# Changing a Minibinder against a Phage Gp49-Family Protein

The target is Phage protein (N4 Gp49/phage Sf6 gene 66) family protein, from Pseudomonadota.

Target sequence: MTEMTDEQLEKAIEDQPHEKVTKEGIDARIADVSYTVLQDSTVTICNIVLDNGFSVRGESACVDPRNFNMQVGREIAYRDAFNKLWQLEGYLLVERIYKSH

Starting binder sequence: SLLEELQDLFEQGEEALEAARESTDDAESQAYYREAMNYNRAVTQKAQASESDDEEIQQLFNDATVLNFEARLEFIERFLNQ

Co-folded model of the target and the binder:
Amino acid sequence: MTEMTDEQLEKAIEDQPHEKVTKEGIDARIADVSYTVLQDSTVTICNIVLDNGFSVRGESACVDPRNFNMQVGREIAYRDAFNKLWQLEGYLLVERIYKSH
Amino acid sequence: SLLEELQDLFEQGEEALEAARESTDDAESQAYYREAMNYNRAVTQKAQASESDDEEIQQLFNDATVLNFEARLEFIERFLNQ
Repeated sequence: MTEMTDEQLEKAIEDQPHEKVTKEGIDARIADVSYTVLQDSTVTICNIVLDNGFSVRGESACVDPRNFNMQVGREIAYRDAFNKLWQLEGYLLVERIYKSH
Repeated sequence: SLLEELQDLFEQGEEALEAARESTDDAESQAYYREAMNYNRAVTQKAQASESDDEEIQQLFNDATVLNFEARLEFIERFLNQ
């Protein structure tokens, strides 16, 4: 069982012959990214706004508040929000293909 | 400067928290805990509102967040969970 490197995986995905959702495609749709740490908490909220005005939120929090780090919290919250975009774009792609029949 | 202002507020929060820990009078200790929390909130609010990418300001944000949790947890344990 040989595991693919991240670079090998990215190359294989780029070479796929049919329509797919890509990170680059989603990145191109992002109009704004903002962050807020909620008062009295370690909760970081990331809001991603797309160029059509739709938005998603992601969140992060520390298990032990003494490990709180703003940049780490932002990164985790961003990834959480981005994953929601991935799922939504996947649905839209399937609908577009379905309707093309 | 914003950095100097935040450093001063953070130091006042540290001093208030230490006073809260050392106080043997419950009302006095509670007042110091609240004071510490207010200073820490001021640091985090001002740092966040500035949208600064300055690493020293970000570190003060992190430190004040941690110190605020310490103050709140101690207040709860000493005065609310008894």

All structures and outcomes below are computed, not measured: the effect of each sequence change was inferred from how well a model rated the interface it predicted.

## Step 1: N62H and E70Q

N62H and E70Q, both in binder helix 3, were made together on the starting design, the first incumbent. Predicted binding was weaker, so the incumbent stayed. Binder N62 had packed against target N69 and hydrogen-bonded to the backbone of target M70, while binder E70 had no steady contact. The variant's placement was too uncertain to read new contacts. Histidine is bulkier than asparagine and may have fitted poorly at 62, but the pairing leaves the cause open.

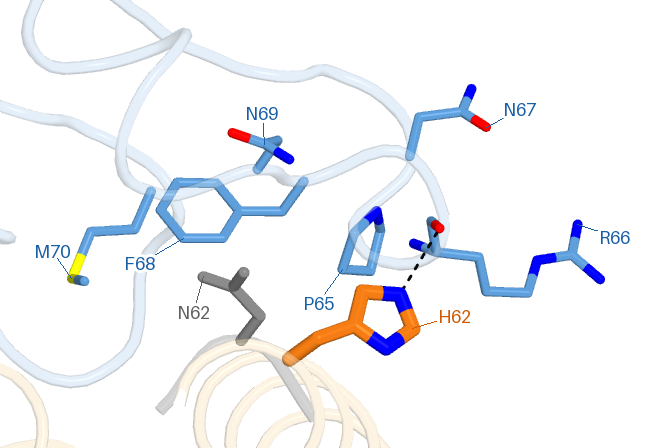
Close-up of N62H beside target residues F68, N69 and M70, with the old side chain gray, the new one orange and the target blue. Throughout, dashed lines are the polar contacts of just the one model drawn; the description keeps to bonds found in a majority of the models.

## Step 2: Q58E, T65M and F69H

This step changed three helix 3 residues of the binder: Q58E, T65M and F69H. The trio was predicted to strengthen binding and became the new incumbent. M65 reached target T42, P65 and F68, where T65 had touched only F68. H69 kept the packing on target P65. E58 lost Q58's contact with target M70, and N62 lost its contacts with N69 and the M70 backbone. Methionine's longer, apolar side chain probably suited the surface around F68, though the three changes were not separated.

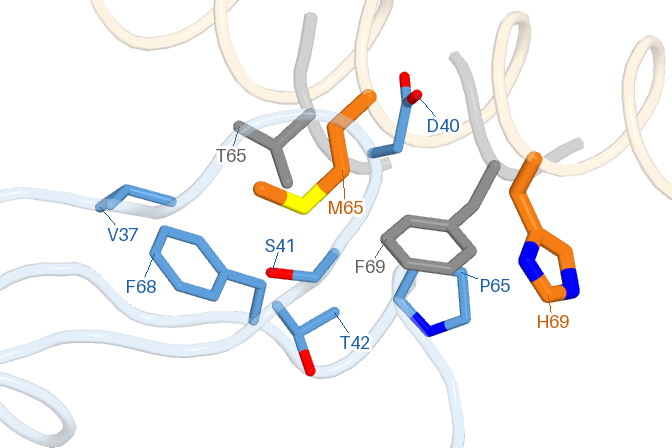
Close-up of T65M and F69H beside target residues T42, P65 and F68.

## Step 3: G13A, Q48V, E51V and F61G

Four binder changes came next: G13A in helix 1, Q48V in helix 2, E51V in a loop and F61G in helix 3. Predicted binding was stronger again, and all four were carried forward. Q48 had packed on target T36 and V37 and hydrogen-bonded to the V37 backbone. V48 gave up that bond but packed on T36, V37, M70 and R74. V51 gained packing on target Y35, where E51 had touched nothing steadily. G61 kept only a faint contact with M70 in place of F61's packing on V37, F68 and M70, and residue 13 had no contact before or after. The likeliest gain is apolar packing at 48 and 51, but no single change can be credited.

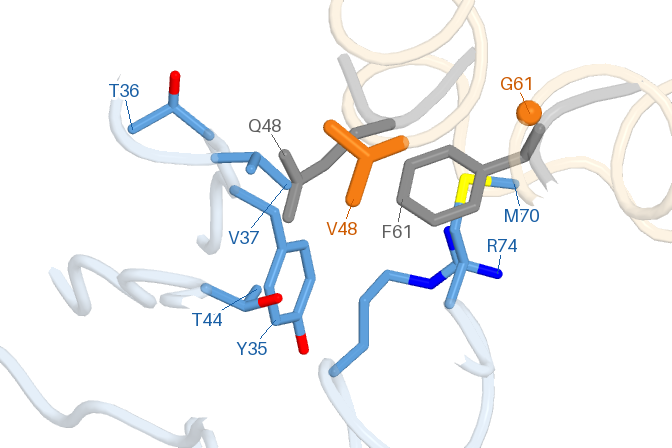
Close-up of Q48V and F61G beside target residues T36, V37, M70 and R74, with the old binder laid onto the new pose.

## Step 4: N68R and R72Y

N68R and R72Y altered two helix 3 residues of the binder that both touched target D40. Predicted binding was far weaker, and the incumbent was kept. R68 replaced N68's hydrogen bond to D40 with a salt bridge, but Y72 lost R72's packing on the same residue. Elsewhere, binder Q45 lost its hydrogen bond to the backbone of target V37. Tyrosine lacks the positive charge that suits acidic D40, yet R68 supplied one, so the contacts do not fully explain so large a drop.

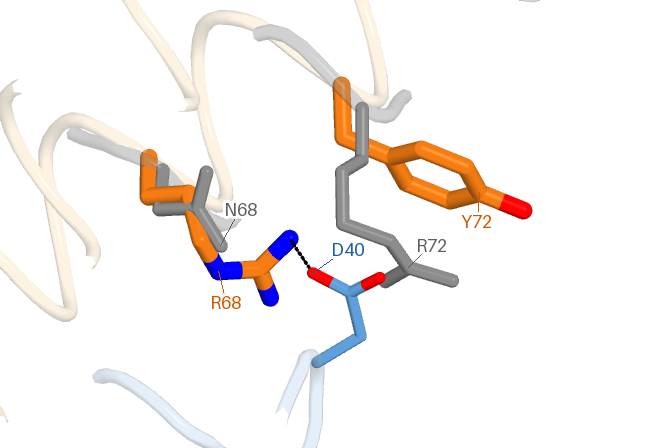
Close-up of N68R and R72Y beside target residue D40.

## Step 5: S1G

S1G was made alone, in the loop at the start of the binder. It was predicted to weaken binding greatly, and S1 was retained. Neither serine nor glycine touched the target steadily. The only shifts were distant: binder Q45 lost its packing on target V37, and the backbone of binder S52 gained a hydrogen bond to target R74. These contacts do not account for the result.

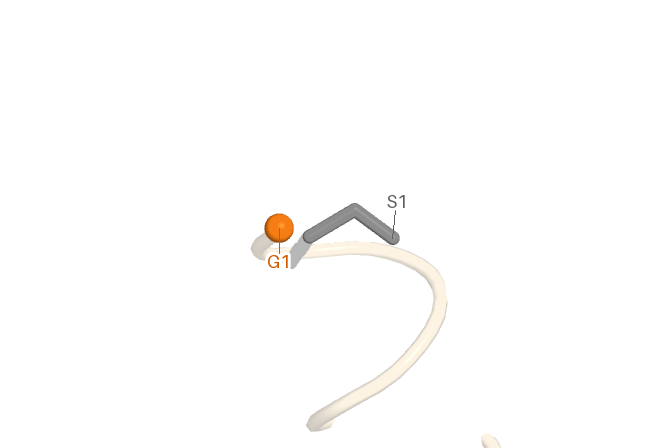
Close-up of S1G, with no target residue close enough to be drawn.

## Step 6: Q45H, V48L, E58D and V66L

Here the binder changes were Q45H and V48L in helix 2, with E58D and V66L in helix 3. Together they left predicted binding weaker, and none was adopted. L48 kept V48's contacts and added target Y35 and T44. H45, however, kept only the hydrogen bond to T36, losing Q45's bond to the V37 backbone. D58 held the salt bridge with target R74 but no longer packed on M70, and L66 only grazed R66. Aspartate's shorter side chain may explain the lost M70 contact; the share of each change is unknown.

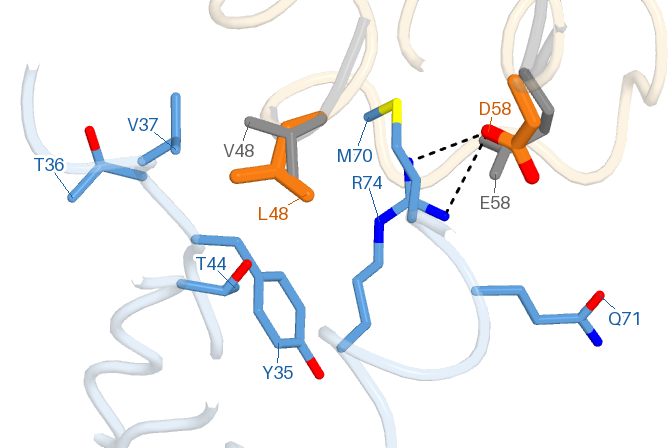
Close-up of V48L and E58D beside target residues Y35, T44, M70 and R74.

## Step 7: A13G, M37K and N62Q

A13G in helix 1, M37K in helix 2 and N62Q in helix 3 were tried together. The outcome was weaker predicted binding, and the incumbent stood. Q62 preserved the hydrogen bond to the backbone of target M70, but exchanged packing on F68 for packing on N69 and M70. K37 came only marginally near target Q39 and D40, while binder R41 lost its salt bridge with D40. A second positive charge nearby may have disturbed that pairing. Residue 13 again touched nothing.

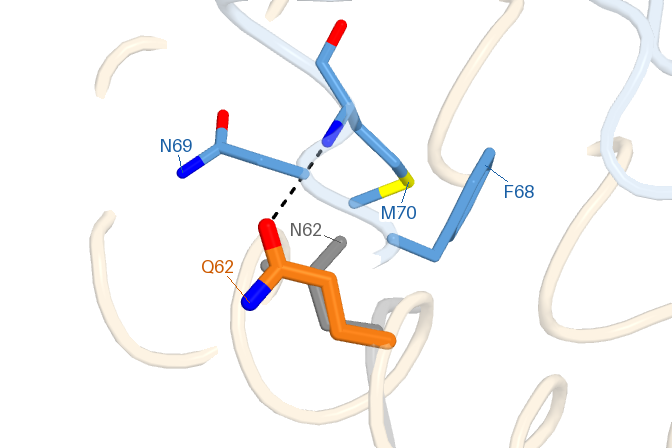
Close-up of N62Q beside target residues F68, N69 and M70.

## Step 8: Q45I and A47K

Q45I and A47K replaced two neighbouring contact residues in binder helix 2. Predicted binding was far weaker, so Q45 and A47 remained. Q45 had hydrogen-bonded to target T36 and to the backbone of V37, and A47 had packed on target M70. No reliable new arrangement was predicted. Isoleucine's side chain cannot form hydrogen bonds, and lysine puts a long, charged group where a small apolar one had been; either could have contributed.

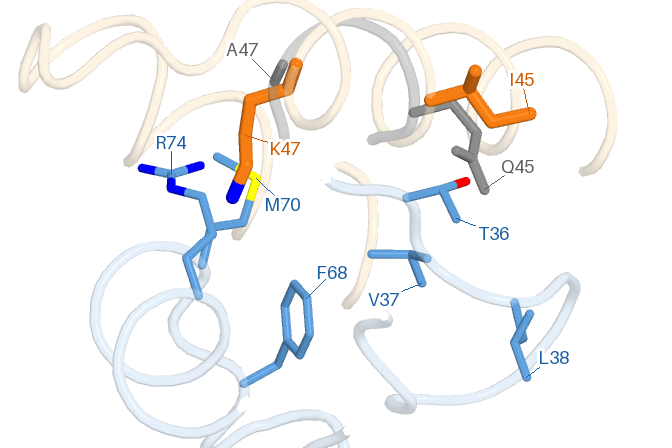
Close-up of Q45I and A47K beside target residues T36, V37 and M70, with the variant laid onto the earlier design's pose.

## Step 9: V51M and E58W

V51M, in a binder loop, was paired with E58W in helix 3. The pair was predicted to weaken binding and was not kept. M51 still packed on target Y35, as V51 had. W58 packed on target M70 and Q71, but the salt bridge between E58 and target R74 was gone. Losing that charge pairing is a plausible reason, though V51M was not tested apart from it.

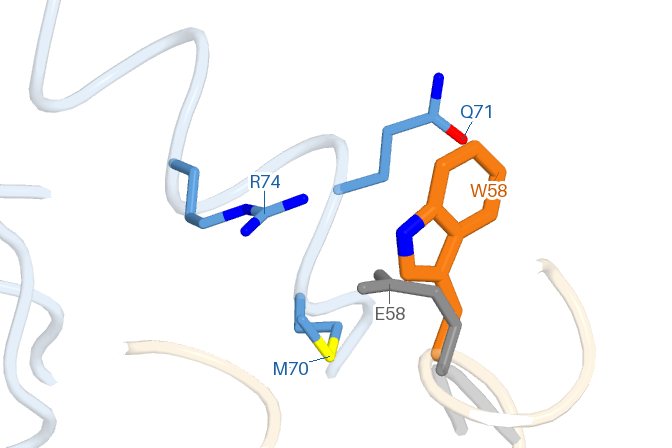
Close-up of E58W beside target residues M70, Q71 and R74.

## Step 10: T44I

T44I was a single change in binder helix 2. Predicted binding was stronger, and I44 joined the incumbent. Both residues packed on target V37. Isoleucine is larger and more apolar than threonine, which probably made it a better partner for that valine. Binder V51 also gained packing on target R74, while Q45 lost its packing on V37 but kept its hydrogen bonds.

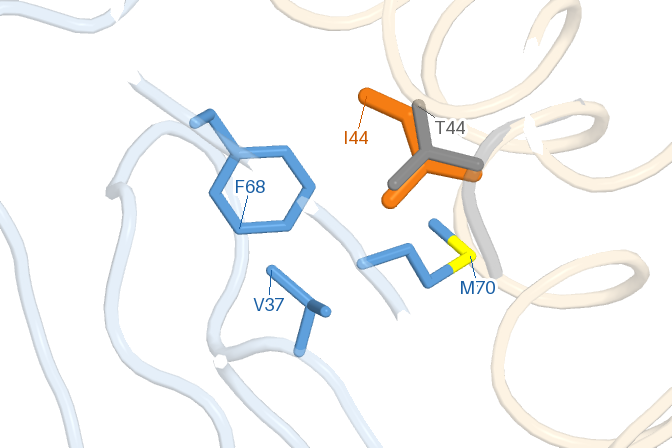
Close-up of T44I beside target residue V37.

## Step 11: V48A, E58I, G61H and N62K

The binder changes were V48A in helix 2 and E58I, G61H and N62K in helix 3. With all four in place, predicted binding was far weaker, and the incumbent was unchanged. V48 had packed on target Y35, T36, V37, M70 and R74; E58 had paired with R74; N62 had packed on F68 and bonded to the M70 backbone. G61 had made only slight contact with M70. The new pose was too doubtful to show what replaced these contacts. Alanine offers less apolar surface than valine, and isoleucine cannot form a salt bridge, but the blame cannot be divided.

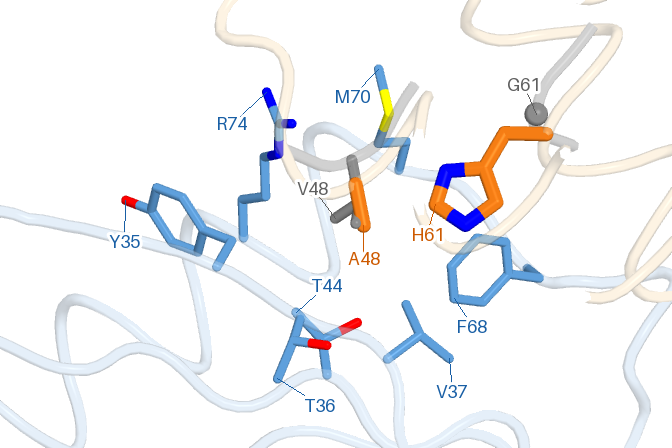
Close-up of V48A and G61H beside target residues T36, V37, M70 and R74.

## Step 12: A49I and L73E

A49I in helix 2 and L73E in helix 3 were made together on the binder. The pair was predicted to strengthen binding, and both changes were carried forward. Yet A49 and I49 alike made only marginal contact with target Y35, and neither L73 nor E73 had a steady target contact. The interface contacts do not explain the gain, nor show which change brought it.

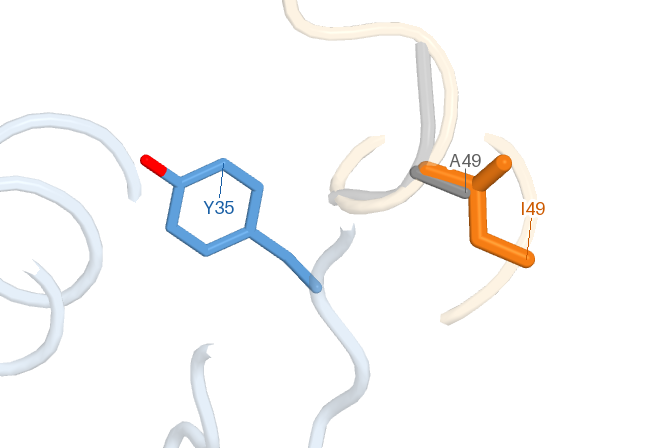
Close-up of A49I beside target residue Y35.

## Step 13: I44T, V48N, V51E and M65T

This step changed I44T and V48N in binder helix 2, V51E in the loop and M65T in helix 3. Predicted binding was far weaker, and all four were dropped. The residues replaced had packed on target V37 (I44), on T36, V37, M70 and R74 (V48), on Y35 and R74 (V51), and on S41, T42 and F68 (M65). No trustworthy pose emerged. Every change put a more polar side chain in an apolar contact position, a likely reason for the loss as a group.

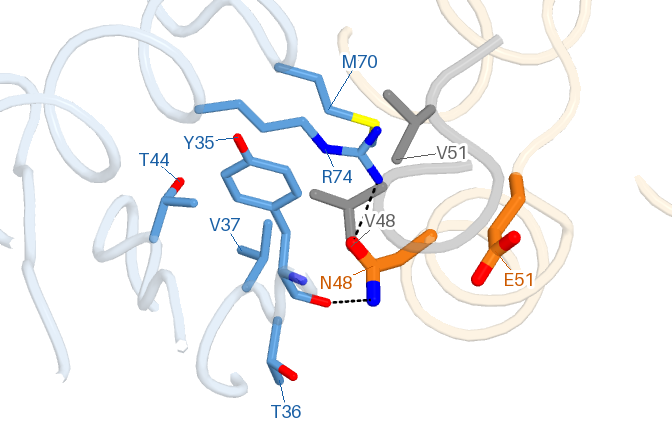
Close-up of V48N and V51E beside target residues Y35, T36, V37 and R74.

## Step 14: V48F, V51E, N62R and M65T

V48F in binder helix 2 and V51E in the loop were combined with N62R and M65T in helix 3. The result was far weaker predicted binding, leaving the incumbent in place. The changes removed the packing of V48, V51 and M65, along with N62's packing on target F68 and its bond to the M70 backbone. The replacements could not be placed with confidence. Phenylalanine is apolar but much bulkier than valine, so size may have mattered at 48, though three other changes accompanied it.

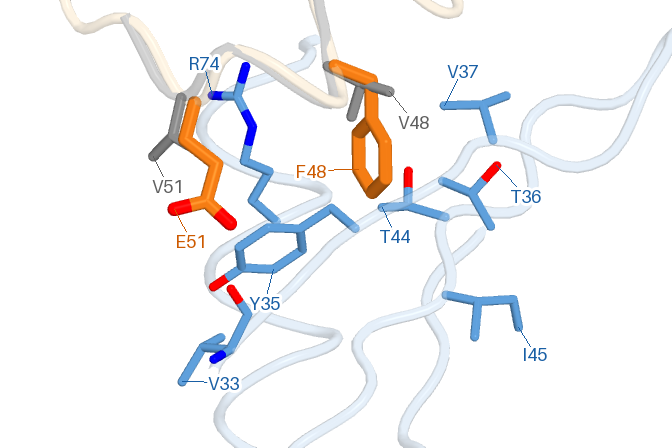
Close-up of V48F and V51E beside target residues Y35, T36, V37 and R74, with the variant laid onto the earlier design's pose.

## Step 15: M65R

M65R was tested alone in binder helix 3. It was predicted to weaken binding greatly, and M65 stayed. M65 had packed on target S41, T42 and F68; no dependable contacts could be assigned to R65. Because nothing else changed, the loss belongs to this substitution. Arginine's positive charge probably suits that packing site poorly.

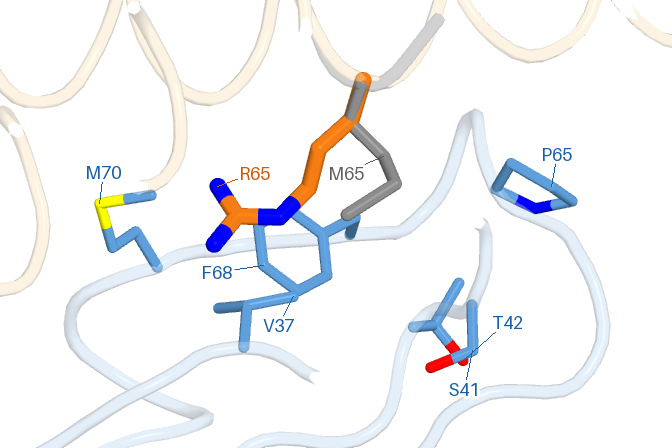
Close-up of M65R beside target residues S41, T42 and F68, with the variant laid onto the earlier design's pose.

## Step 16: I44T, A47G, V48F and M65Q

The last binder changes were I44T, A47G and V48F in helix 2 and M65Q in helix 3. Predicted binding was far weaker, and the incumbent remained. I44 had packed on target V37, A47 and V48 on M70, and M65 on S41, T42 and F68. The pose was again too uncertain to compare contacts. Polar side chains at 44 and 65 and the loss of A47's methyl group may all have cost packing, but their effects cannot be separated.

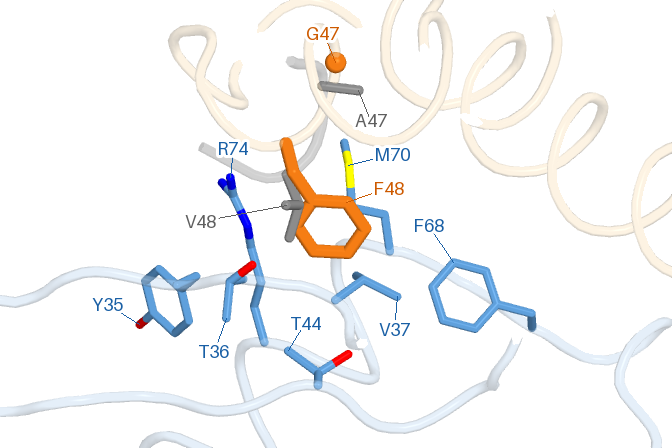
Close-up of V48F and A47G beside target residues T36, V37, M70 and R74.

## The final design

The best design overall was the incumbent from step 12, with predicted binding far stronger than the start's.

Final binder sequence: SLLEELQDLFEQAEEALEAARESTDDAESQAYYREAMNYNRAVIQKAVISVSDDEEIEQLGNDAMVLNHEAREEFIERFLNQ

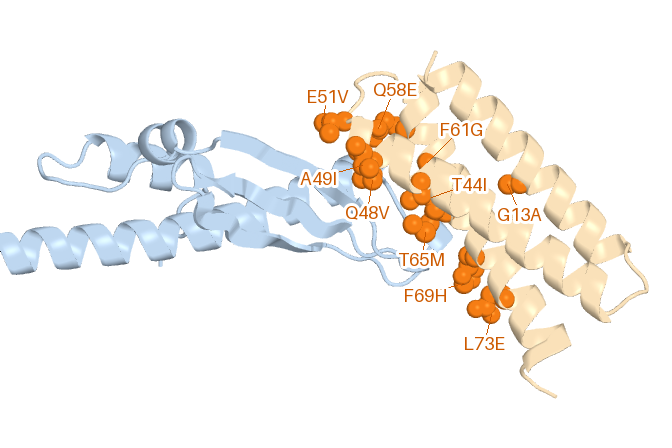
The whole final complex, with the target pale blue, the binder pale orange and the side chains that differ from the start shown as orange spheres.

## What this target wants from a binder

The predictions favor apolar side chains at binder positions 44, 48, 51 and 65. The clearest evidence is from single changes: T44I helped against target V37, and M65R was strongly unfavorable near S41, T42 and F68. At 48, valine spans T36, V37, M70 and R74; leucine, alanine, asparagine and phenylalanine all appeared only in losing combinations. Valine at 51 packs on Y35 and R74.

Polar and charged contacts matter around that core. The predictions favor keeping Q45 for T36 and the V37 backbone, N62 for the M70 backbone, and E58 for its salt bridge with R74. R41, N68 and R72 gather around acidic D40, and H69 packs on P65. A small alanine at 47 fits beside M70.

The advice is to avoid polar replacements in the apolar patch and loss of the acid at 58, while remembering that most of this evidence comes from combined changes. S1, and the pair I49 and E73, also deserve keeping, although their contacts do not say why.